The target is an acylphosphatase from Methylococcaceae, a small enzyme that hydrolyses acyl phosphates. Its site for this binder spans one face of a helix and the neighbouring beta strands.

Target sequence: MNTIHIIVSGRVQGVYFRAHTKKQAIKQGITGFVSNKKDGSVEIVACANQQSLDSFVSWCNKGPLLAKVSNVLVNDHSITESFTQFEIR

The binder is a 126-residue nanobody that starts as: EVQLLESGGGLVQAGDSLRLSCAASGRTFSDYSMGWFRQAPGKEREFVAAINPNGNILYYADSVKGRFTISRDNAKNTVYLQMNSLKPEDTAIYYCAALRGSSIYAMTNKDEYQYWGQGTQVTVSS

Residues are numbered sequentially along each chain, not by an antibody scheme. Every structure and binding outcome here is computed, not measured. Each candidate is built on, and compared with, the best design so far, called the working design.

## Candidate 1

Does lysine in place of Ile57, in the binder's CDR2 loop, raise, lower or preserve binding?

Prediction: It lowers it. Ile57 rests against Val57 and Asn61 of the target's helix, while the lysine candidate cannot be placed reliably. A charge probably suits this partly hydrophobic spot poorly.

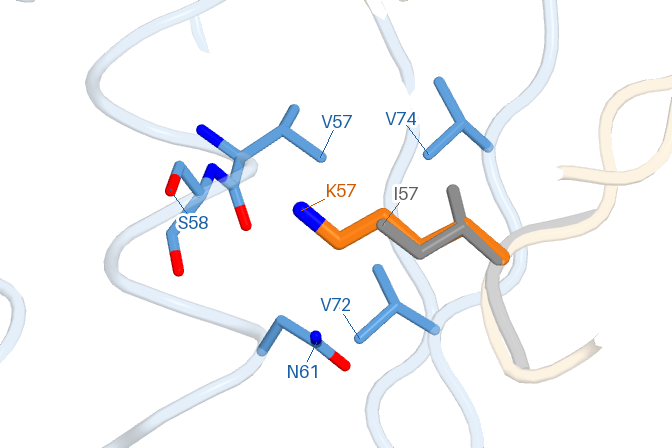
Lysine (orange) in place of Ile57 (gray), overlaid on the earlier pose, with target Val57, Asn61 and Val72 (blue). Here and below, any dashes link polar atoms that lie close in one sampled model; a bond that most other predictions lack is treated as absent in the text.

## Candidate 2

Would aspartate in place of Tyr59, in CDR2, be a gain or a loss for binding?

Prediction: A loss. The tyrosine lies against target Val74, a nonpolar surface that a short, charged aspartate is unlikely to cover. No dependable bound structure emerges.

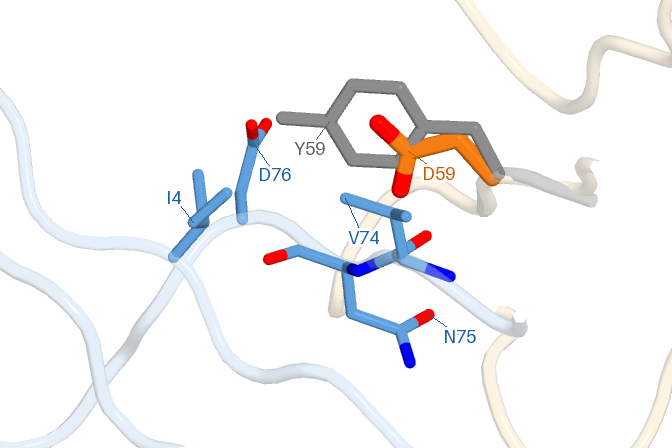
Aspartate in place of Tyr59, overlaid on the earlier pose, with target Val74, Asn75 and Asp76.

## Candidate 3

Does histidine in place of Tyr105, in the binder's CDR3 loop, compromise binding?

Prediction: No, binding is about the same. Either ring meets target Gln50. Nearby, binder Ser103 gains a hydrogen bond to target Asp54, while binder Ile104 stops packing against that residue. With no clear advantage, the substitution is not kept.

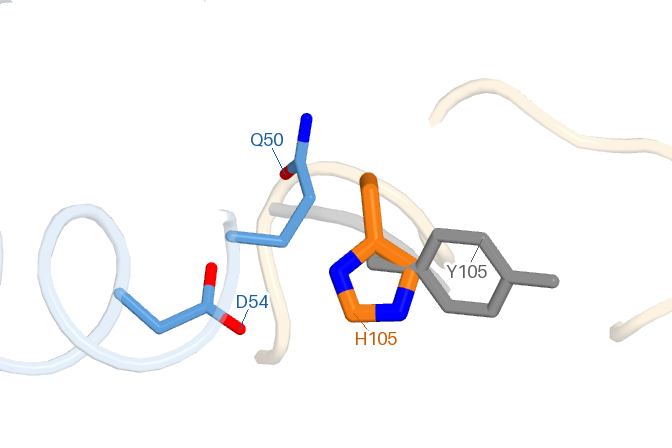
Histidine in place of Tyr105, with target Gln50 and Asp54.

## Candidate 4

Would leucine in place of Ile57 make this binder worse or better?

Prediction: Worse. The candidate's position on the target is uncertain. Leucine matches isoleucine in size and is also hydrophobic, so the fit against target Val57 and Asn61 may depend on where the side chain branches.

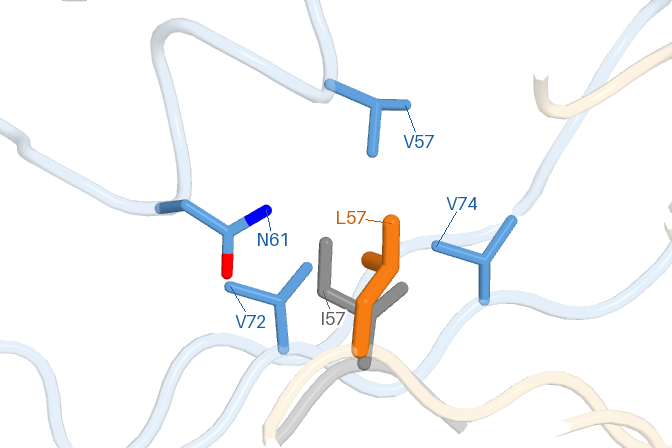
Leucine in place of Ile57, with target Val57, Asn61 and Val72.

## Candidate 5

With serine in place of Gly55, in CDR2, does binding match, exceed or fall short of the working design's?

Prediction: It falls short. Gly55 only grazes target Asn71, and the candidate has no reliable pose, so contacts do not explain this. The loop may need a backbone shape that glycine adopts more easily.

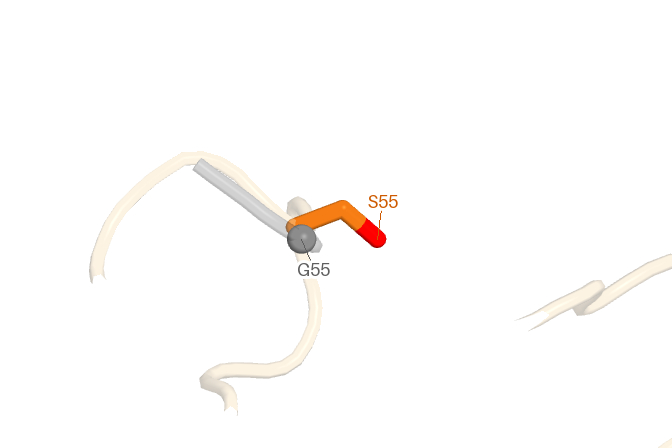
Serine in place of Gly55, with no target residue near enough to draw.

## Candidate 6

What is the verdict on glutamine in place of the binder's Tyr105?

Prediction: Unfavourable, with weaker binding. Tyrosine leans on target Gln50, and glutamine yields no trustworthy complex. Since histidine is tolerated, a flat ring may be what matters here.

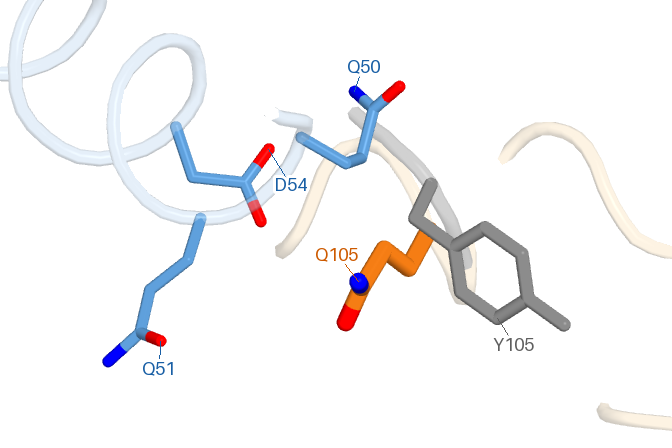
Glutamine in place of Tyr105, with target Gln50, Gln51 and Asp54.

## Candidate 7

Does valine in place of Leu58, in CDR2, raise, lower or preserve binding?

Prediction: It lowers it. The backbone of Leu58 hydrogen-bonds to those of target Val72 and Val74, as strands do in a sheet, and its side chain touches target Leu73. Valine may be too short for that last contact, though the model is too uncertain to show it.

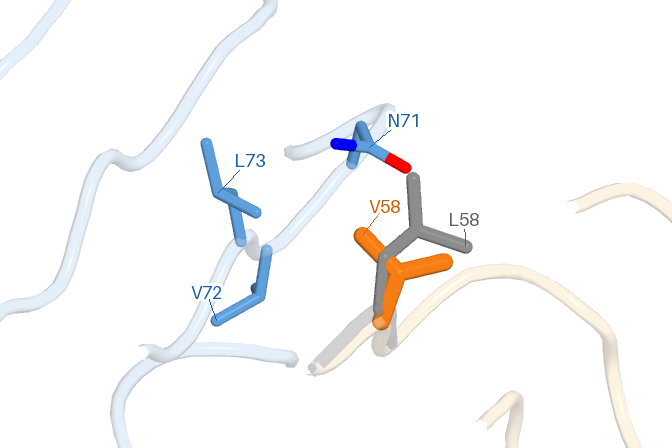
Valine in place of Leu58, with target Asn71, Val72 and Leu73.

## Candidate 8

Would tyrosine in place of Asn56, serine in place of Ile57 and leucine in place of Tyr59, all in CDR2, be a gain or a loss?

Prediction: A loss. Binder Asn56 hydrogen-bonds to target Asn61 and to the backbone of target Val72, while the other two original residues cover target Val57, Asn61 and Val74. The candidate finds no convincing placement, and no single substitution can be blamed.

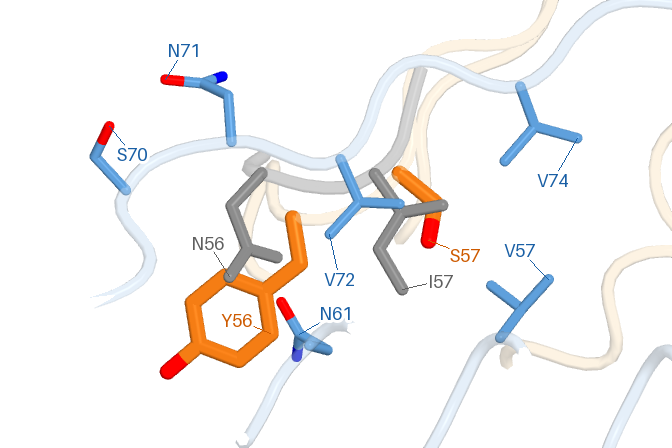
Tyrosine in place of Asn56 and serine in place of Ile57, overlaid on the earlier pose, with target Val57, Asn61 and Val72.

## Candidate 9

Does methionine in place of the binder's Leu58 compromise binding?

Prediction: It doesn't; it strengthens it. Methionine keeps the backbone bonds to target Val72 and Val74 and the contact with Leu73, and also reaches target Asn71. A longer, flexible side chain seems to follow this strand well, consistent with valine's poorer showing. This becomes the working design.

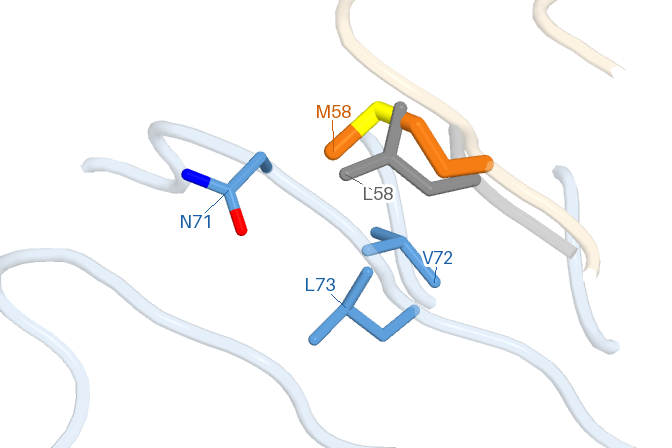
Methionine in place of Leu58, with target Asn71, Val72 and Leu73.

## Candidate 10

Now that the binder has Met58, would aspartate in place of Tyr59 make it worse or better?

Prediction: Far worse. Again no reliable complex is modelled. The likely cost is losing the ring against target Val74, perhaps compounded by repulsion from nearby target Asp76.

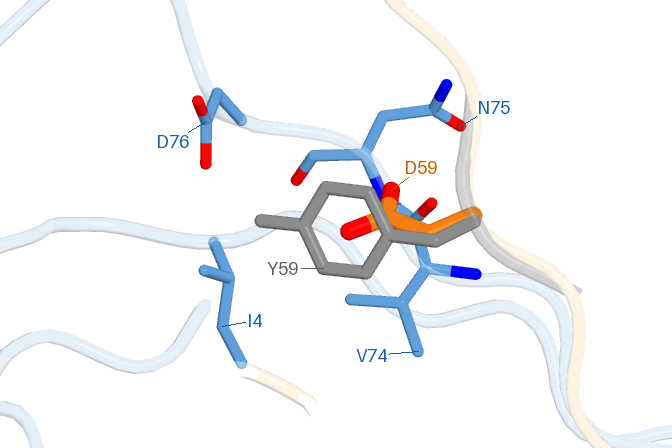
Aspartate in place of Tyr59, overlaid on the earlier pose, with target Ile4, Val74 and Asp76.

## Candidate 11

With arginine in place of Ser103, threonine in place of Ile104 and leucine in place of Tyr105, all in CDR3, does binding match, exceed or fall short of the working design's?

Prediction: It falls far short. Binder Ser103 merely brushes target Asp54, but Ile104 nestles against target Leu53, Asp54 and Val57, and Tyr105 meets target Gln50. Losing this cover over the helix is a plausible cause, though the new pose is uncertain and the three effects cannot be separated.

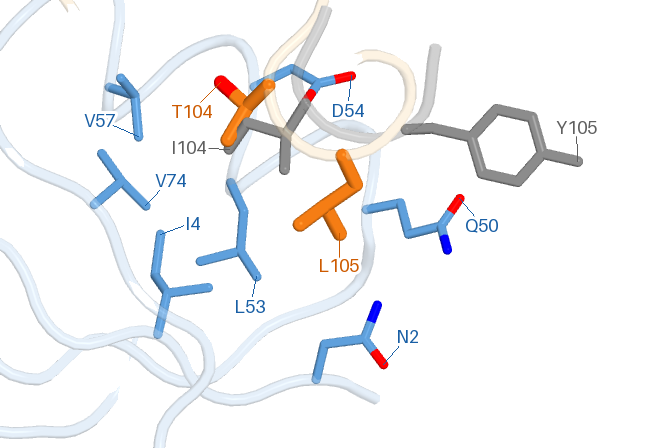
Threonine in place of Ile104 and leucine in place of Tyr105, with target Gln50, Leu53, Asp54 and Val57.

## Candidate 12

What is the verdict on histidine in place of the binder's Asn56?

Prediction: Unfavourable, with weaker binding. Asparagine hydrogen-bonds to target Asn61, and the bulkier histidine may not reproduce that geometry. Its own contacts cannot be assigned with confidence.

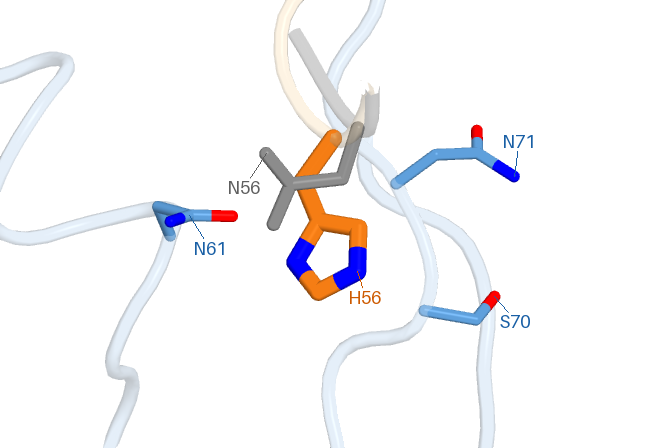
Histidine in place of Asn56, with target Asn61, Ser70 and Asn71.

## Candidate 13

Does giving the binder methionine in place of Asn56, phenylalanine in place of Met58 and histidine in place of Tyr105 raise, lower or preserve binding?

Prediction: It lowers it. Met56 touches target Asn61, Val69 and Ser70 but lacks the hydrogen bond to Asn61. Phe58 keeps target Asn71 and loses Leu73, while His105 still meets target Gln50. Two framework hydrogen bonds also disappear, from binder Tyr60 to target Val74 and from binder Lys65 to target His5. Any of these losses could contribute.

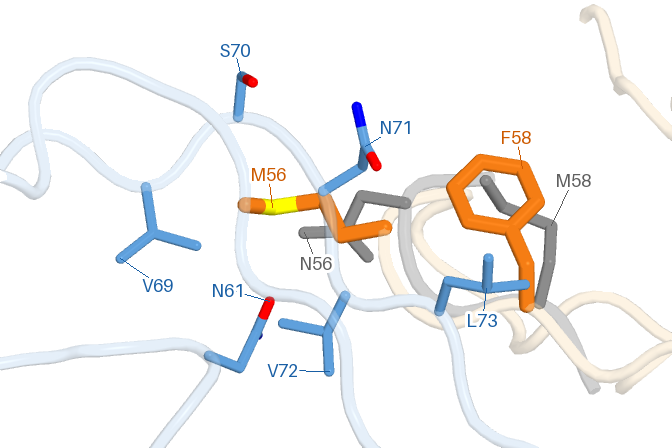
Phenylalanine in place of Met58 and methionine in place of Asn56, with target Asn61, Val69, Asn71 and Leu73.

## Candidate 14

Would lysine in place of Thr108, in CDR3, be a gain or a loss for binding?

Prediction: A gain. Threonine makes no consistent contact, whereas the long, positive lysine forms a salt bridge with target Asp76, the probable source of the improvement. Binder Ser103 also gains a hydrogen bond to target Asp54. Lys108 joins Met58 in the working design.

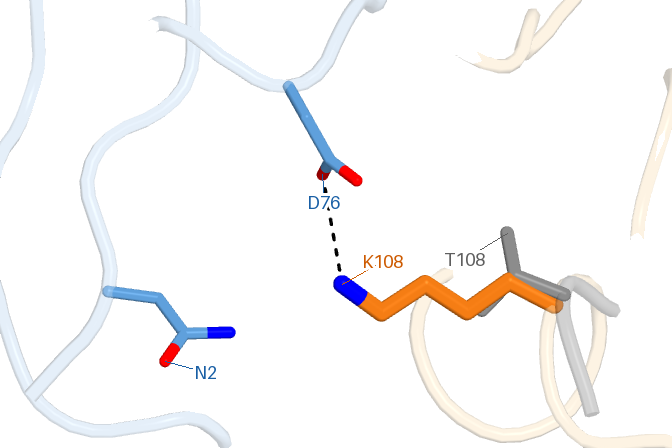
Lysine in place of Thr108, with target Asn2 and Asp76.

## Candidate 15

Does phenylalanine in place of the binder's Asn56 compromise binding?

Prediction: Yes, binding is compromised. The backbone bond to target Val72 survives, but the hydrogen bond to target Asn61 is gone. Every candidate replacing this asparagine fares worse, suggesting that its small amide matters.

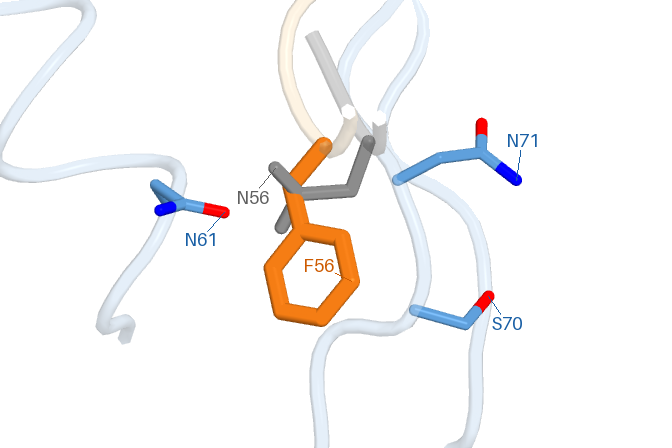
Phenylalanine in place of Asn56, with target Asn61, Ser70 and Asn71.

## Candidate 16

Would threonine in place of Ile57 make this binder worse or better?

Prediction: Worse. In the working design, Ile57 contacts target Val57, Asn61 and Val72. Threonine keeps Val72 and hydrogen-bonds to Asn61 but loses Val57, and binder Tyr60 loses its backbone bond to target Val74. The new polar contact apparently does not repay these losses.

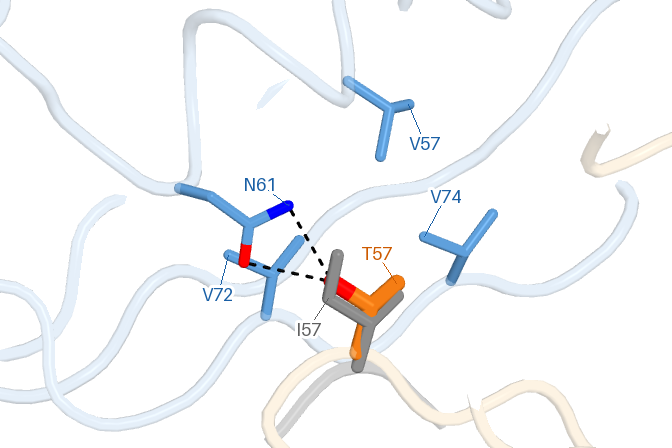
Threonine in place of Ile57, with target Val57, Asn61, Val72 and Val74.

## Candidate 17

With serine in place of Gly101, leucine in place of Ser103 and phenylalanine in place of Tyr105, all in CDR3, does binding match, exceed or fall short of the working design's?

Prediction: It far exceeds it. Leu103 trades a hydrogen bond to target Asp54 for packing against it. Phe105 keeps tyrosine's current contacts with target Asn2, Gln50 and Leu53 and its backbone hydrogen bond to Asp54, and now presses against Asp54 too. Binder position 101 makes no lasting contact either way. Closer packing over the helix may explain the gain, but no substitution can be credited alone. All three are kept.

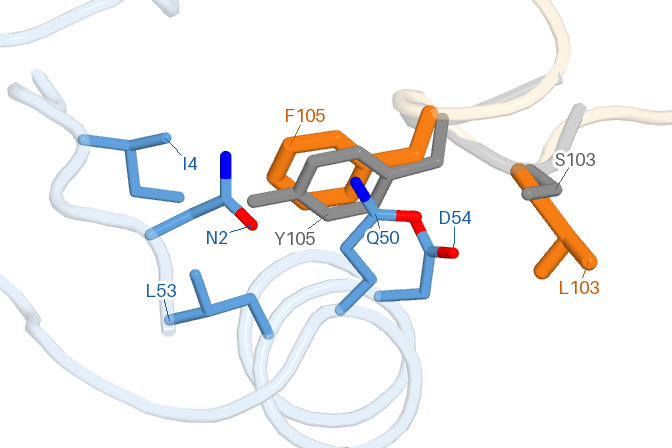
Phenylalanine in place of Tyr105 and leucine in place of Ser103, with target Asn2, Gln50, Leu53 and Asp54.

## The resulting design

The best design carries Met58, Ser101, Leu103, Phe105 and Lys108. It is predicted to bind far better than the starting nanobody, and its interface is modelled with confidence.

Final sequence: EVQLLESGGGLVQAGDSLRLSCAASGRTFSDYSMGWFRQAPGKEREFVAAINPNGNIMYYADSVKGRFTISRDNAKNTVYLQMNSLKPEDTAIYYCAALRSSLIFAMKNKDEYQYWGQGTQVTVSS

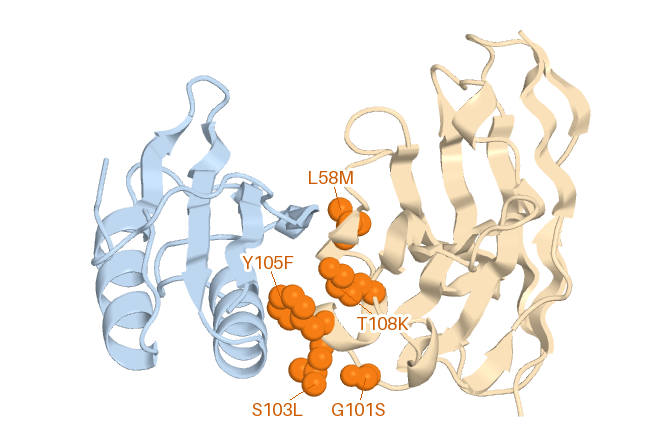
The whole final complex, with the target pale blue, the binder pale orange and the side chains that differ from the start as orange spheres.

## What does this target want from a binder?

Along the target's strand, the predictions favour backbone pairing of binder positions 56, 58 and 60 with target Val72 and Val74. Around that pairing they favour glycine at 55, a small amide at 56 for target Asn61, isoleucine at 57 against target Val57, a long, flexible methionine at 58 reaching target Asn71, and tyrosine at 59 over target Val74.

Over the target's helix, they favour a hydrophobic CDR3 patch of Leu103, Ile104 and an aromatic ring at 105, though the evidence for Leu103 and Phe105 comes only jointly, alongside Ser101. They also favour a positive lysine at binder position 108, opposite target Asp76.

The predictions argue against bulkier residues at binder position 56, polar, charged or differently branched ones at 57, valine at 58, aspartate at 59 and glutamine at 105.